# Designing a nanobody against an Electrothrix lipoic acid-binding regulatory protein

The target is a lipoic acid-binding regulatory protein from Electrothrix, possibly just one domain of it.

Target sequence: MNEKISPKSLKGCKPEIHYPCVWQYKIIGMKRQTVQAALSEKLGDAPYSLSESRTSKQGKYISLNLELTVHNEEQRLYLYSALTADPSIKLVL

Starting nanobody (VHH): QVQLQESGGGTVQPGGSLKLSCSAAPEIFSRFYSLGWFRQAPGQEREFVAGINREGTRTYYADSVKGRFTISRDNAMNAVYLQMNSVKAEDTAVYYCAAGFAFRVARRAEDYQYWGQGTQVTVSS

The predicted pose of the binder on its target:
């Protein structure tokens, strides 16, 4: 089975994650500014980088890469859950 | 299972001081990123009092306690403290220790995943 890391692609096999580590979330939203405001609310002064990777062909959605240090699995999963629950964010990969 | 324990509550006169403590097992305490104190007076909603990040470099206080209360953490002792000075009758409440994994000092109760049982502070003449 492949070793891709995602919430839905891993079944019975997980790679060992050594914390702290830099983690990447792929965020799909409508506007960069709205997503960035949501991130500022959740992350405060925590350092992170946010870069655009692609706008959809019709310009409706943008894909953003969020990178930051996570200190343990609970923090990593907490942020994933907080992002997926935010109404300004359509999808987190 | 409850993994946070508050202590130090009790009765104190107006203008007095009281120090609250909250501790957890070492293997659990090291995993928390943010720690905070909330309080709830009878008939009121639970409200944020103070919070501190993992490194102890960021602290936040509710306006009603700023300048009178100090939050601190001692990672070697696996504890967080709330020093309450110049207490007022309005500080009477059950005080709760809370811990979470948010990347910032969180002020909303839903950003905290673990909670203590609470300790009563009563300010009375």

The target's site combines helical residues (Glu41 to Leu43, Glu74, Gln75, Tyr78, Leu79), loop residues (Gly44 to Ala46, His71, Asn72) and Leu68 on a strand. Numbering runs sequentially along each chain, without an antibody scheme.

All structures and binding outcomes here come from computation, not measurement. Each mutant is made from, and compared with, the best design so far, called the incumbent.

## 1. What does Arg31 to Ser do in the binder's CDR1?

Predicted binding is essentially unchanged, and the starting design remains the incumbent. Serine keeps the backbone hydrogen bond to target Asn72 but gives up arginine's salt bridge with Glu74. That bridge seems to contribute little in this design.

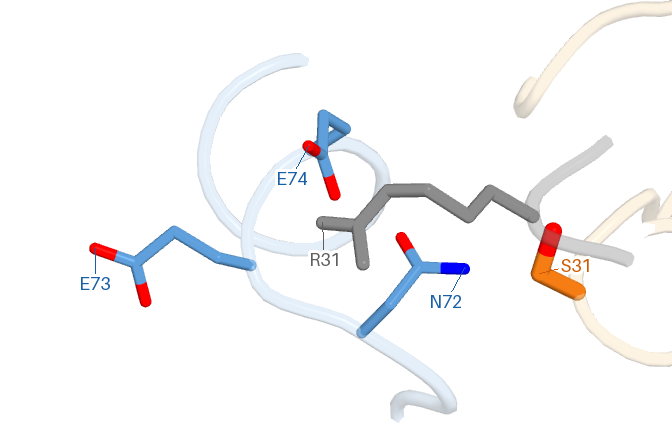
Arg31 to Ser, with the old side chain in gray, the new one in orange, and target Asn72, Glu73 and Glu74 in blue. In every panel, a dashed line is a polar contact in that particular model; the text follows the consensus of the predictions, so the two can differ.

## 2. How does Phe103 to Thr fare in the binder's CDR3?

It ranks lower and is dropped. Phenylalanine rests against target Leu43, Leu68, Val70, Gln75 and Leu79, a mostly hydrophobic patch. The mutant cannot be placed reliably, but small, polar threonine is plausibly a poor match for that surface.

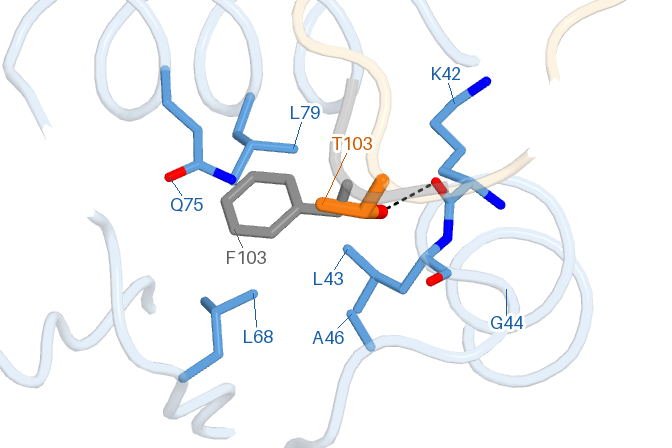
Phe103 to Thr beside target Leu43, Leu68, Gln75 and Leu79.

## 3. What about Ala102 to Trp with Phe103 to Tyr, both in CDR3?

The pair is predicted to weaken binding and is not kept. In the incumbent, Ala102 touches target Tyr78 and Phe103 covers the hydrophobic patch. The mutant's position is uncertain. Tryptophan's bulk or tyrosine's hydroxyl could be responsible, and their effects cannot be separated.

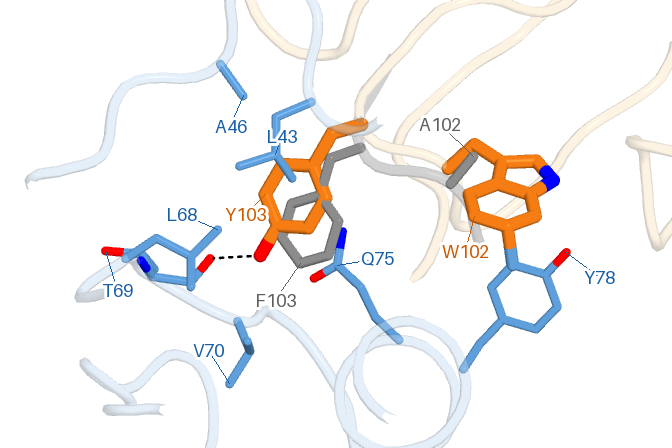
Ala102 to Trp and Phe103 to Tyr near target Leu43, Val70 and Tyr78.

## 4. What follows from Phe101 to Ile with Arg104 to Asp in CDR3?

Together they are expected to reduce affinity, so the incumbent stays. Phe101 lies against target Glu74 and Tyr78, while Arg104 hydrogen-bonds to the target's Glu41 backbone and runs along Lys42 to Gly44. No dependable arrangement emerges for the mutant. Losing the ring, bringing negative charge near Glu41, or both may be the cause.

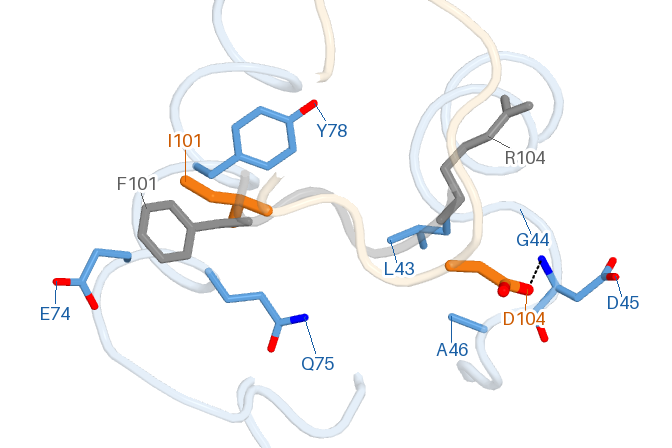
Phe101 to Ile and Arg104 to Asp near target Leu43, Asp45, Glu74 and Tyr78.

## 5. What happens with Asp111 to Glu in CDR3?

This change is predicted to strengthen binding greatly, and the mutant becomes the incumbent. Both side chains only graze target Tyr78, so local contacts do not explain the gain. Elsewhere, binder Arg104 gains a salt bridge with target Glu41, and binder Arg31 settles against target Asn72. The longer acid may help indirectly by adjusting the loop.

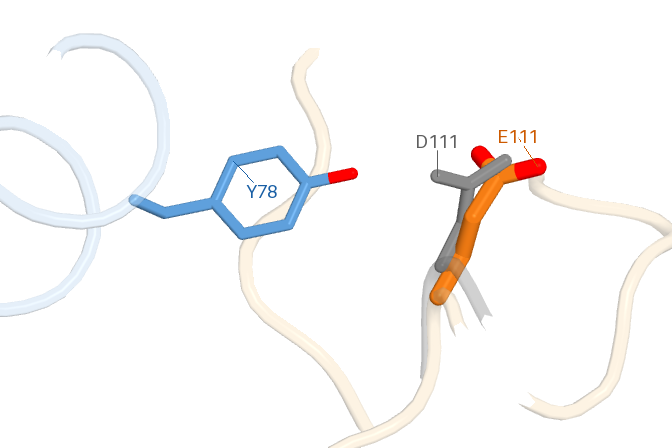
Asp111 to Glu beside target Tyr78.

## 6. How do Arg54 to Gly in CDR2 and Phe103 to Pro in CDR3 fare together?

The mutant ranks lower and is set aside. Glycine loses arginine's hydrogen bond and packing with target His71. Proline keeps target Leu43 and Leu79 and adds Ala46, but leaves Leu68, Val70 and Gln75.

Binder Tyr33 now meets target His71, and binder Phe101 and Arg104 gain hydrogen bonds involving backbone atoms, with target Gln75 and Lys42 respectively. These apparently fail to compensate, though neither change can be blamed individually.

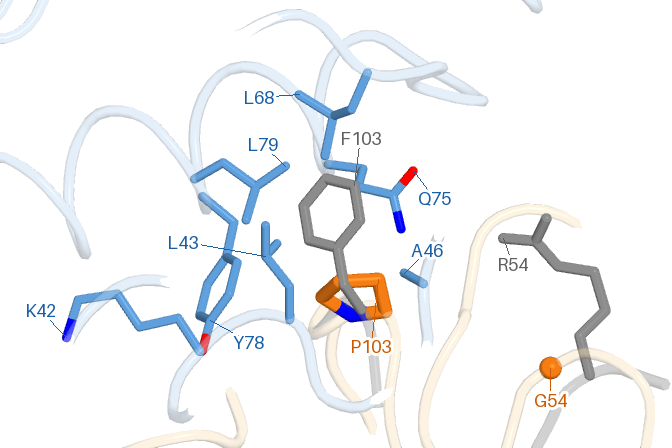
Arg54 to Gly and Phe103 to Pro, with target Leu43, Ala46, Leu68 and Leu79.

## 7. What does Phe101 to His do in CDR3?

Binding is predicted to weaken, and phenylalanine stays. Histidine still touches target Glu74 and Tyr78, although binder Arg31 no longer nestles against target Asn72. The smaller, more polar ring probably makes a poorer partner for Tyr78.

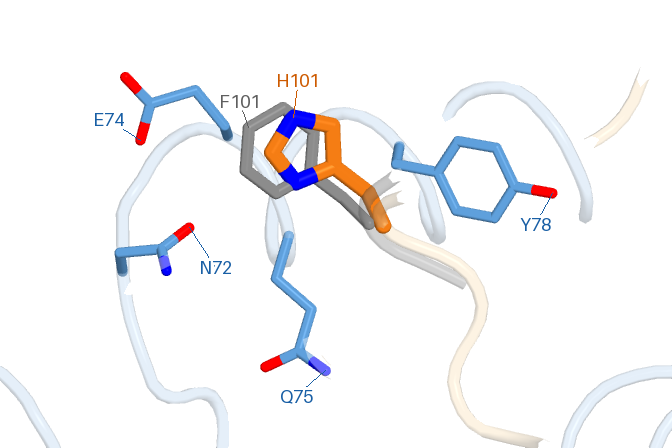
Phe101 to His beside target Glu74, Gln75 and Tyr78.

## 8. What is the effect of Arg104 to Tyr in CDR3?

It is expected to reduce affinity sharply and is discarded. Tyrosine lies along target Lys42, Leu43 and Gly44, but loses both the salt bridge to Glu41 and the hydrogen bond to its backbone. Covering this stretch seems no substitute for those polar links.

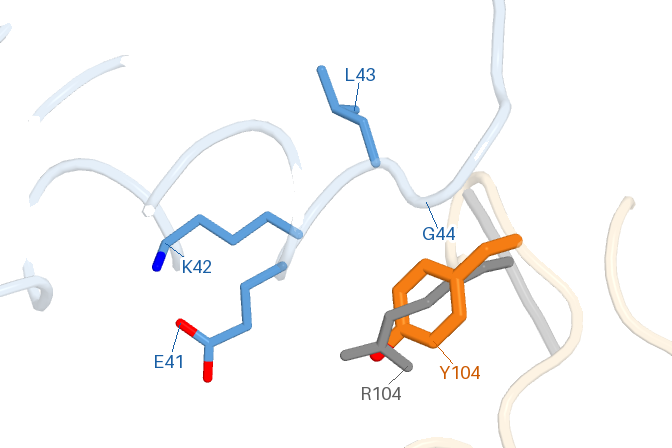
Arg104 to Tyr beside target Glu41, Lys42, Leu43 and Gly44.

## 9. What about Arg54 to Asp in CDR2?

This mutant ranks far lower, leaving the incumbent in place. Arginine touches and hydrogen-bonds to target His71, whereas aspartate makes no lasting contact. Binder Arg31 also loses its packing against target Asn72. Aspartate is probably too short to reach, and its charge may be unwelcome at a site with several acids.

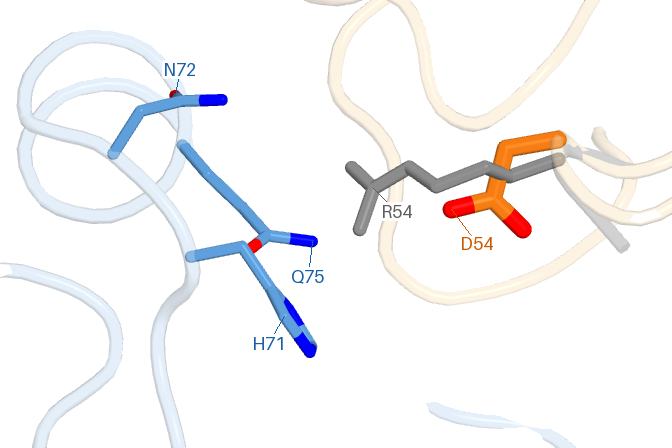
Arg54 to Asp near target His71, Asn72 and Gln75.

## 10. What comes of Phe103 to Leu with Arg108 to His in CDR3?

The pair is expected to enhance affinity greatly, and the mutant becomes the incumbent. Leucine touches target Ala46 and Gln75, giving up phenylalanine's contacts with Leu43, Leu68, Val70 and Leu79. Arg108 only brushes target Glu41, and histidine makes no persistent contact.

Binder Tyr33 now rests on target His71 and hydrogen-bonds to it, while binder Phe101 gains a backbone hydrogen bond to target Gln75. Binder Arg54 and Arg31 lose their packing with target His71 and Asn72, respectively. The interface may be seating itself more favorably, but neither change can be credited alone.

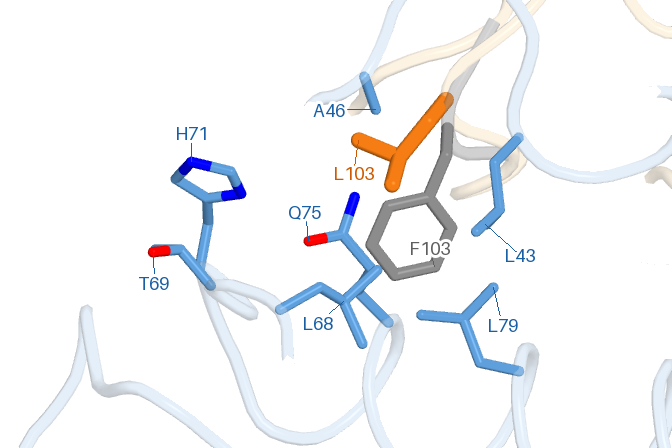
Phe103 to Leu among target Leu43, Ala46, Gln75 and Leu79.

## 11. How does Arg31 to Asn fare in CDR1?

A large drop in affinity is predicted, so arginine stays. Asparagine keeps the backbone hydrogen bond to target Asn72 and leans against that residue, but loses the Glu74 salt bridge. Serine lost the same bridge without penalty in the starting design, so either it matters more now or asparagine carries a cost of its own.

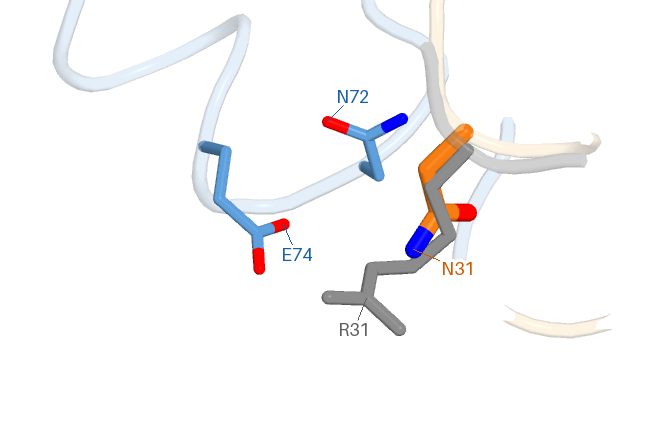
Arg31 to Asn beside target Asn72 and Glu74.

## 12. What happens with Phe101 to Trp in CDR3?

It ranks much lower and is not adopted. Tryptophan still meets target Glu74, Gln75 and Tyr78, but loses the Asn72 contact and the backbone hydrogen bond to Gln75. Binder Leu103 picks up target Leu43, while binder Arg104 leaves target Gly44. The larger ring appears to displace the loop.

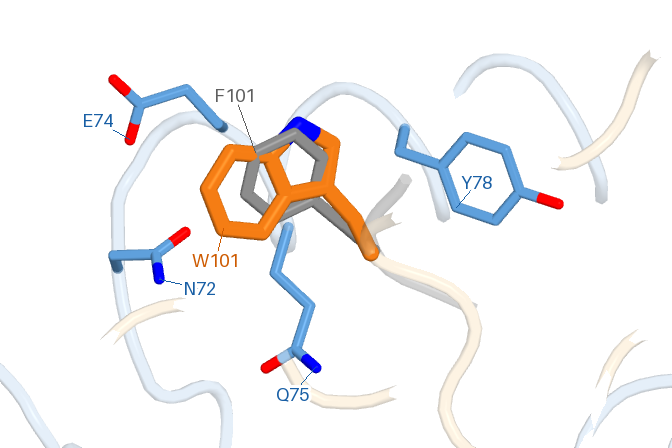
Phe101 to Trp among target Asn72, Glu74, Gln75 and Tyr78.

## 13. What does Arg31 to Tyr do in CDR1?

The change is predicted to weaken binding markedly and is dropped. Arginine bonds with target Asn72 and Glu74, but the mutant has no trustworthy placement, so the contacts cannot explain the loss. A bulky ring may fit poorly here.

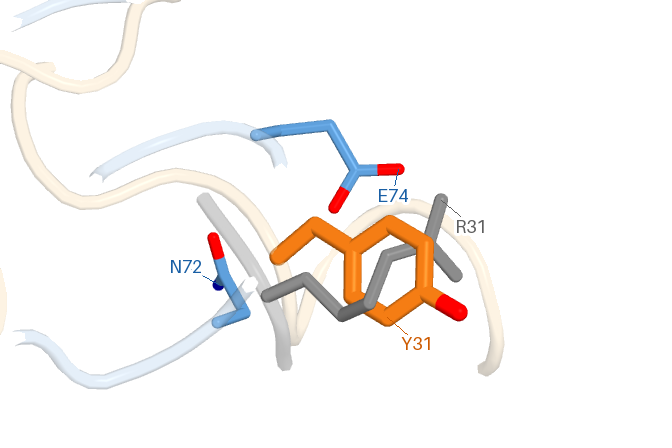
Arg31 to Tyr near target Asn72 and Glu74.

## 14. What is the effect of Tyr114 to Ala in CDR3?

Affinity is expected to fall steeply, and the incumbent holds. Tyrosine only skims target Glu74, and alanine makes no stable contact. Yet binder Tyr33 loses target His71, and binder Phe101 loses its hydrogen bond to target Gln75. Binder Arg54 returns to His71, and binder Leu103 reaches target Leu43 and Leu79. This rearrangement suggests that Tyr114 supports the loop's shape.

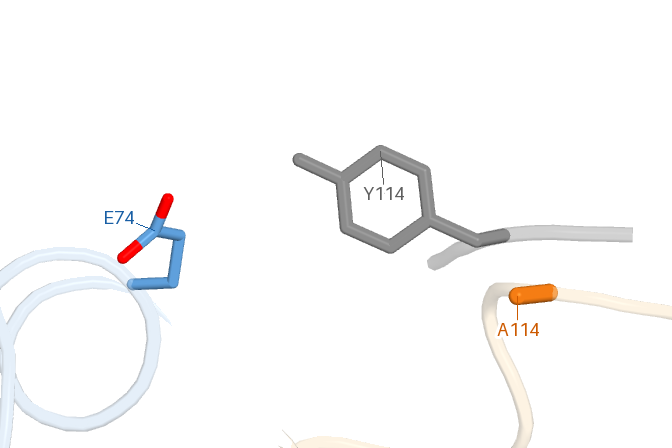
Tyr114 to Ala near target Glu74.

## 15. What about Arg104 to Leu in CDR3?

The mutant ranks far lower and is discarded. Its position on the target is uncertain, but leucine's side chain can supply neither the charge nor the hydrogen bond that arginine offers target Glu41, which probably explains the drop.

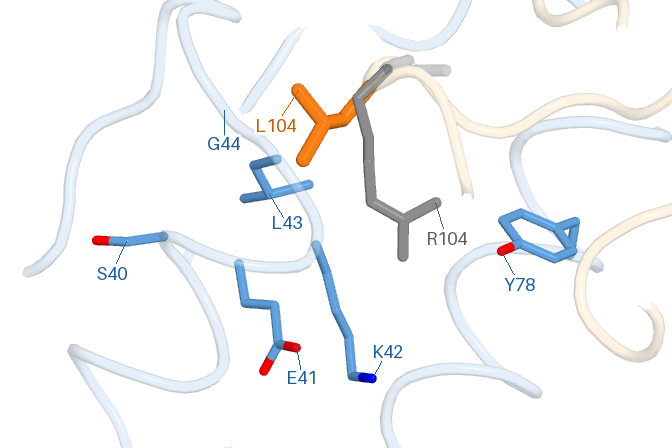
Arg104 to Leu near target Glu41, Lys42, Leu43 and Gly44.

## 16. How does Arg104 to Met fare in CDR3?

Binding is predicted to weaken greatly, so arginine remains. Long, flexible methionine preserves the contacts with target Lys42, Leu43 and Gly44, but loses the salt bridge and hydrogen bond with Glu41. As with tyrosine, the missing charged tip is the likely reason.

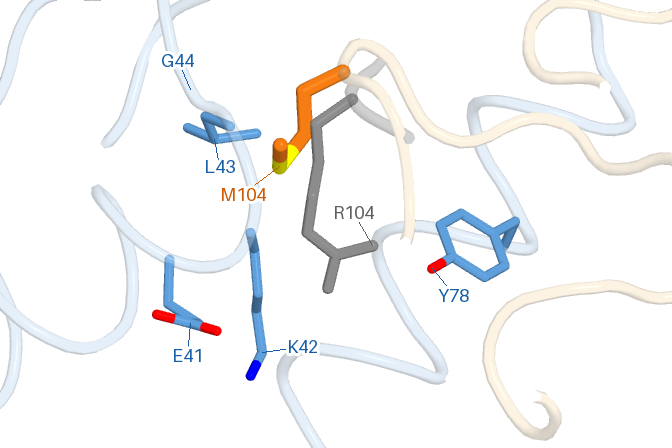
Arg104 to Met beside target Glu41, Lys42, Leu43 and Gly44.

## 17. What happens with Arg31 to His in CDR1?

It is expected to reduce affinity substantially and is not kept. The mutant cannot be positioned with confidence. Shorter and mostly uncharged, histidine is unlikely to reproduce arginine's bridge to target Glu74, though the serine result cautions against treating that as the whole explanation.

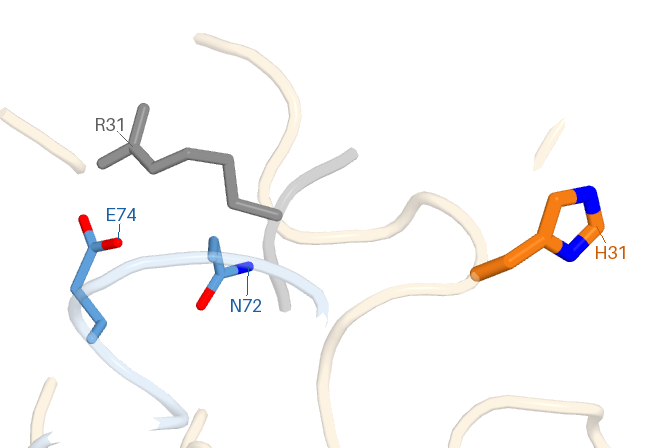
Arg31 to His, laid onto the earlier design's pose, near target Asn72 and Glu74.

## Which design comes out on top?

Mutant 10 does, carrying Phe103 to Leu, Arg108 to His and Asp111 to Glu. It ranks far higher than the start, and its interface is predicted with confidence.

Final sequence: QVQLQESGGGTVQPGGSLKLSCSAAPEIFSRFYSLGWFRQAPGQEREFVAGINREGTRTYYADSVKGRFTISRDNAMNAVYLQMNSVKAEDTAVYYCAAGFALRVARHAEEYQYWGQGTQVTVSS

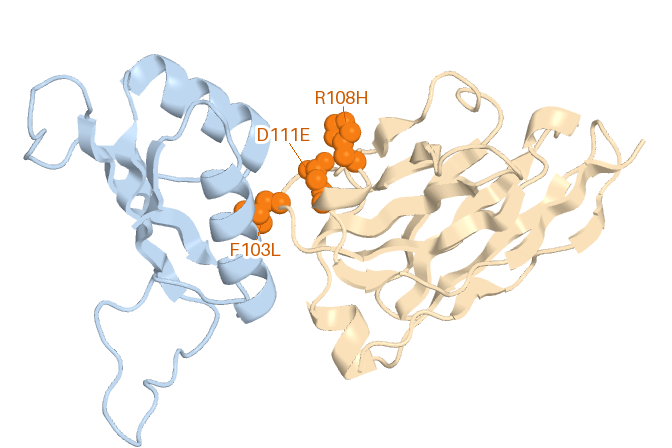
The final complex, with the target in pale blue, the binder in pale orange and the side chains that differ from the start as orange spheres.

## What does this target want from a binder?

The predictions favor an interface carried mainly by CDR3. Binder position 104 calls for arginine, whose charged tip engages target Glu41. Position 101 suits phenylalanine against target Tyr78 and its neighbors, ahead of histidine or tryptophan. Leucine at 103 works alongside histidine at 108, although their separate contributions are unknown. Glutamate is preferred to aspartate at 111, and in the final model it hydrogen-bonds to target Tyr78, which binder Ala102 also touches.

Around this core, binder Tyr33 holds target His71, and binder Arg31 and Arg58 pair with target Glu74 and Asp45, respectively. Tyr33 and Arg58 are never varied, so their importance rests on modelled contacts alone.

The predictions disfavor uncharged replacements at binder position 104, threonine at 103, aspartate at 54, and asparagine, tyrosine or histidine at 31. They also favor keeping Tyr114, which hardly meets the target but seems to help position the residues that do.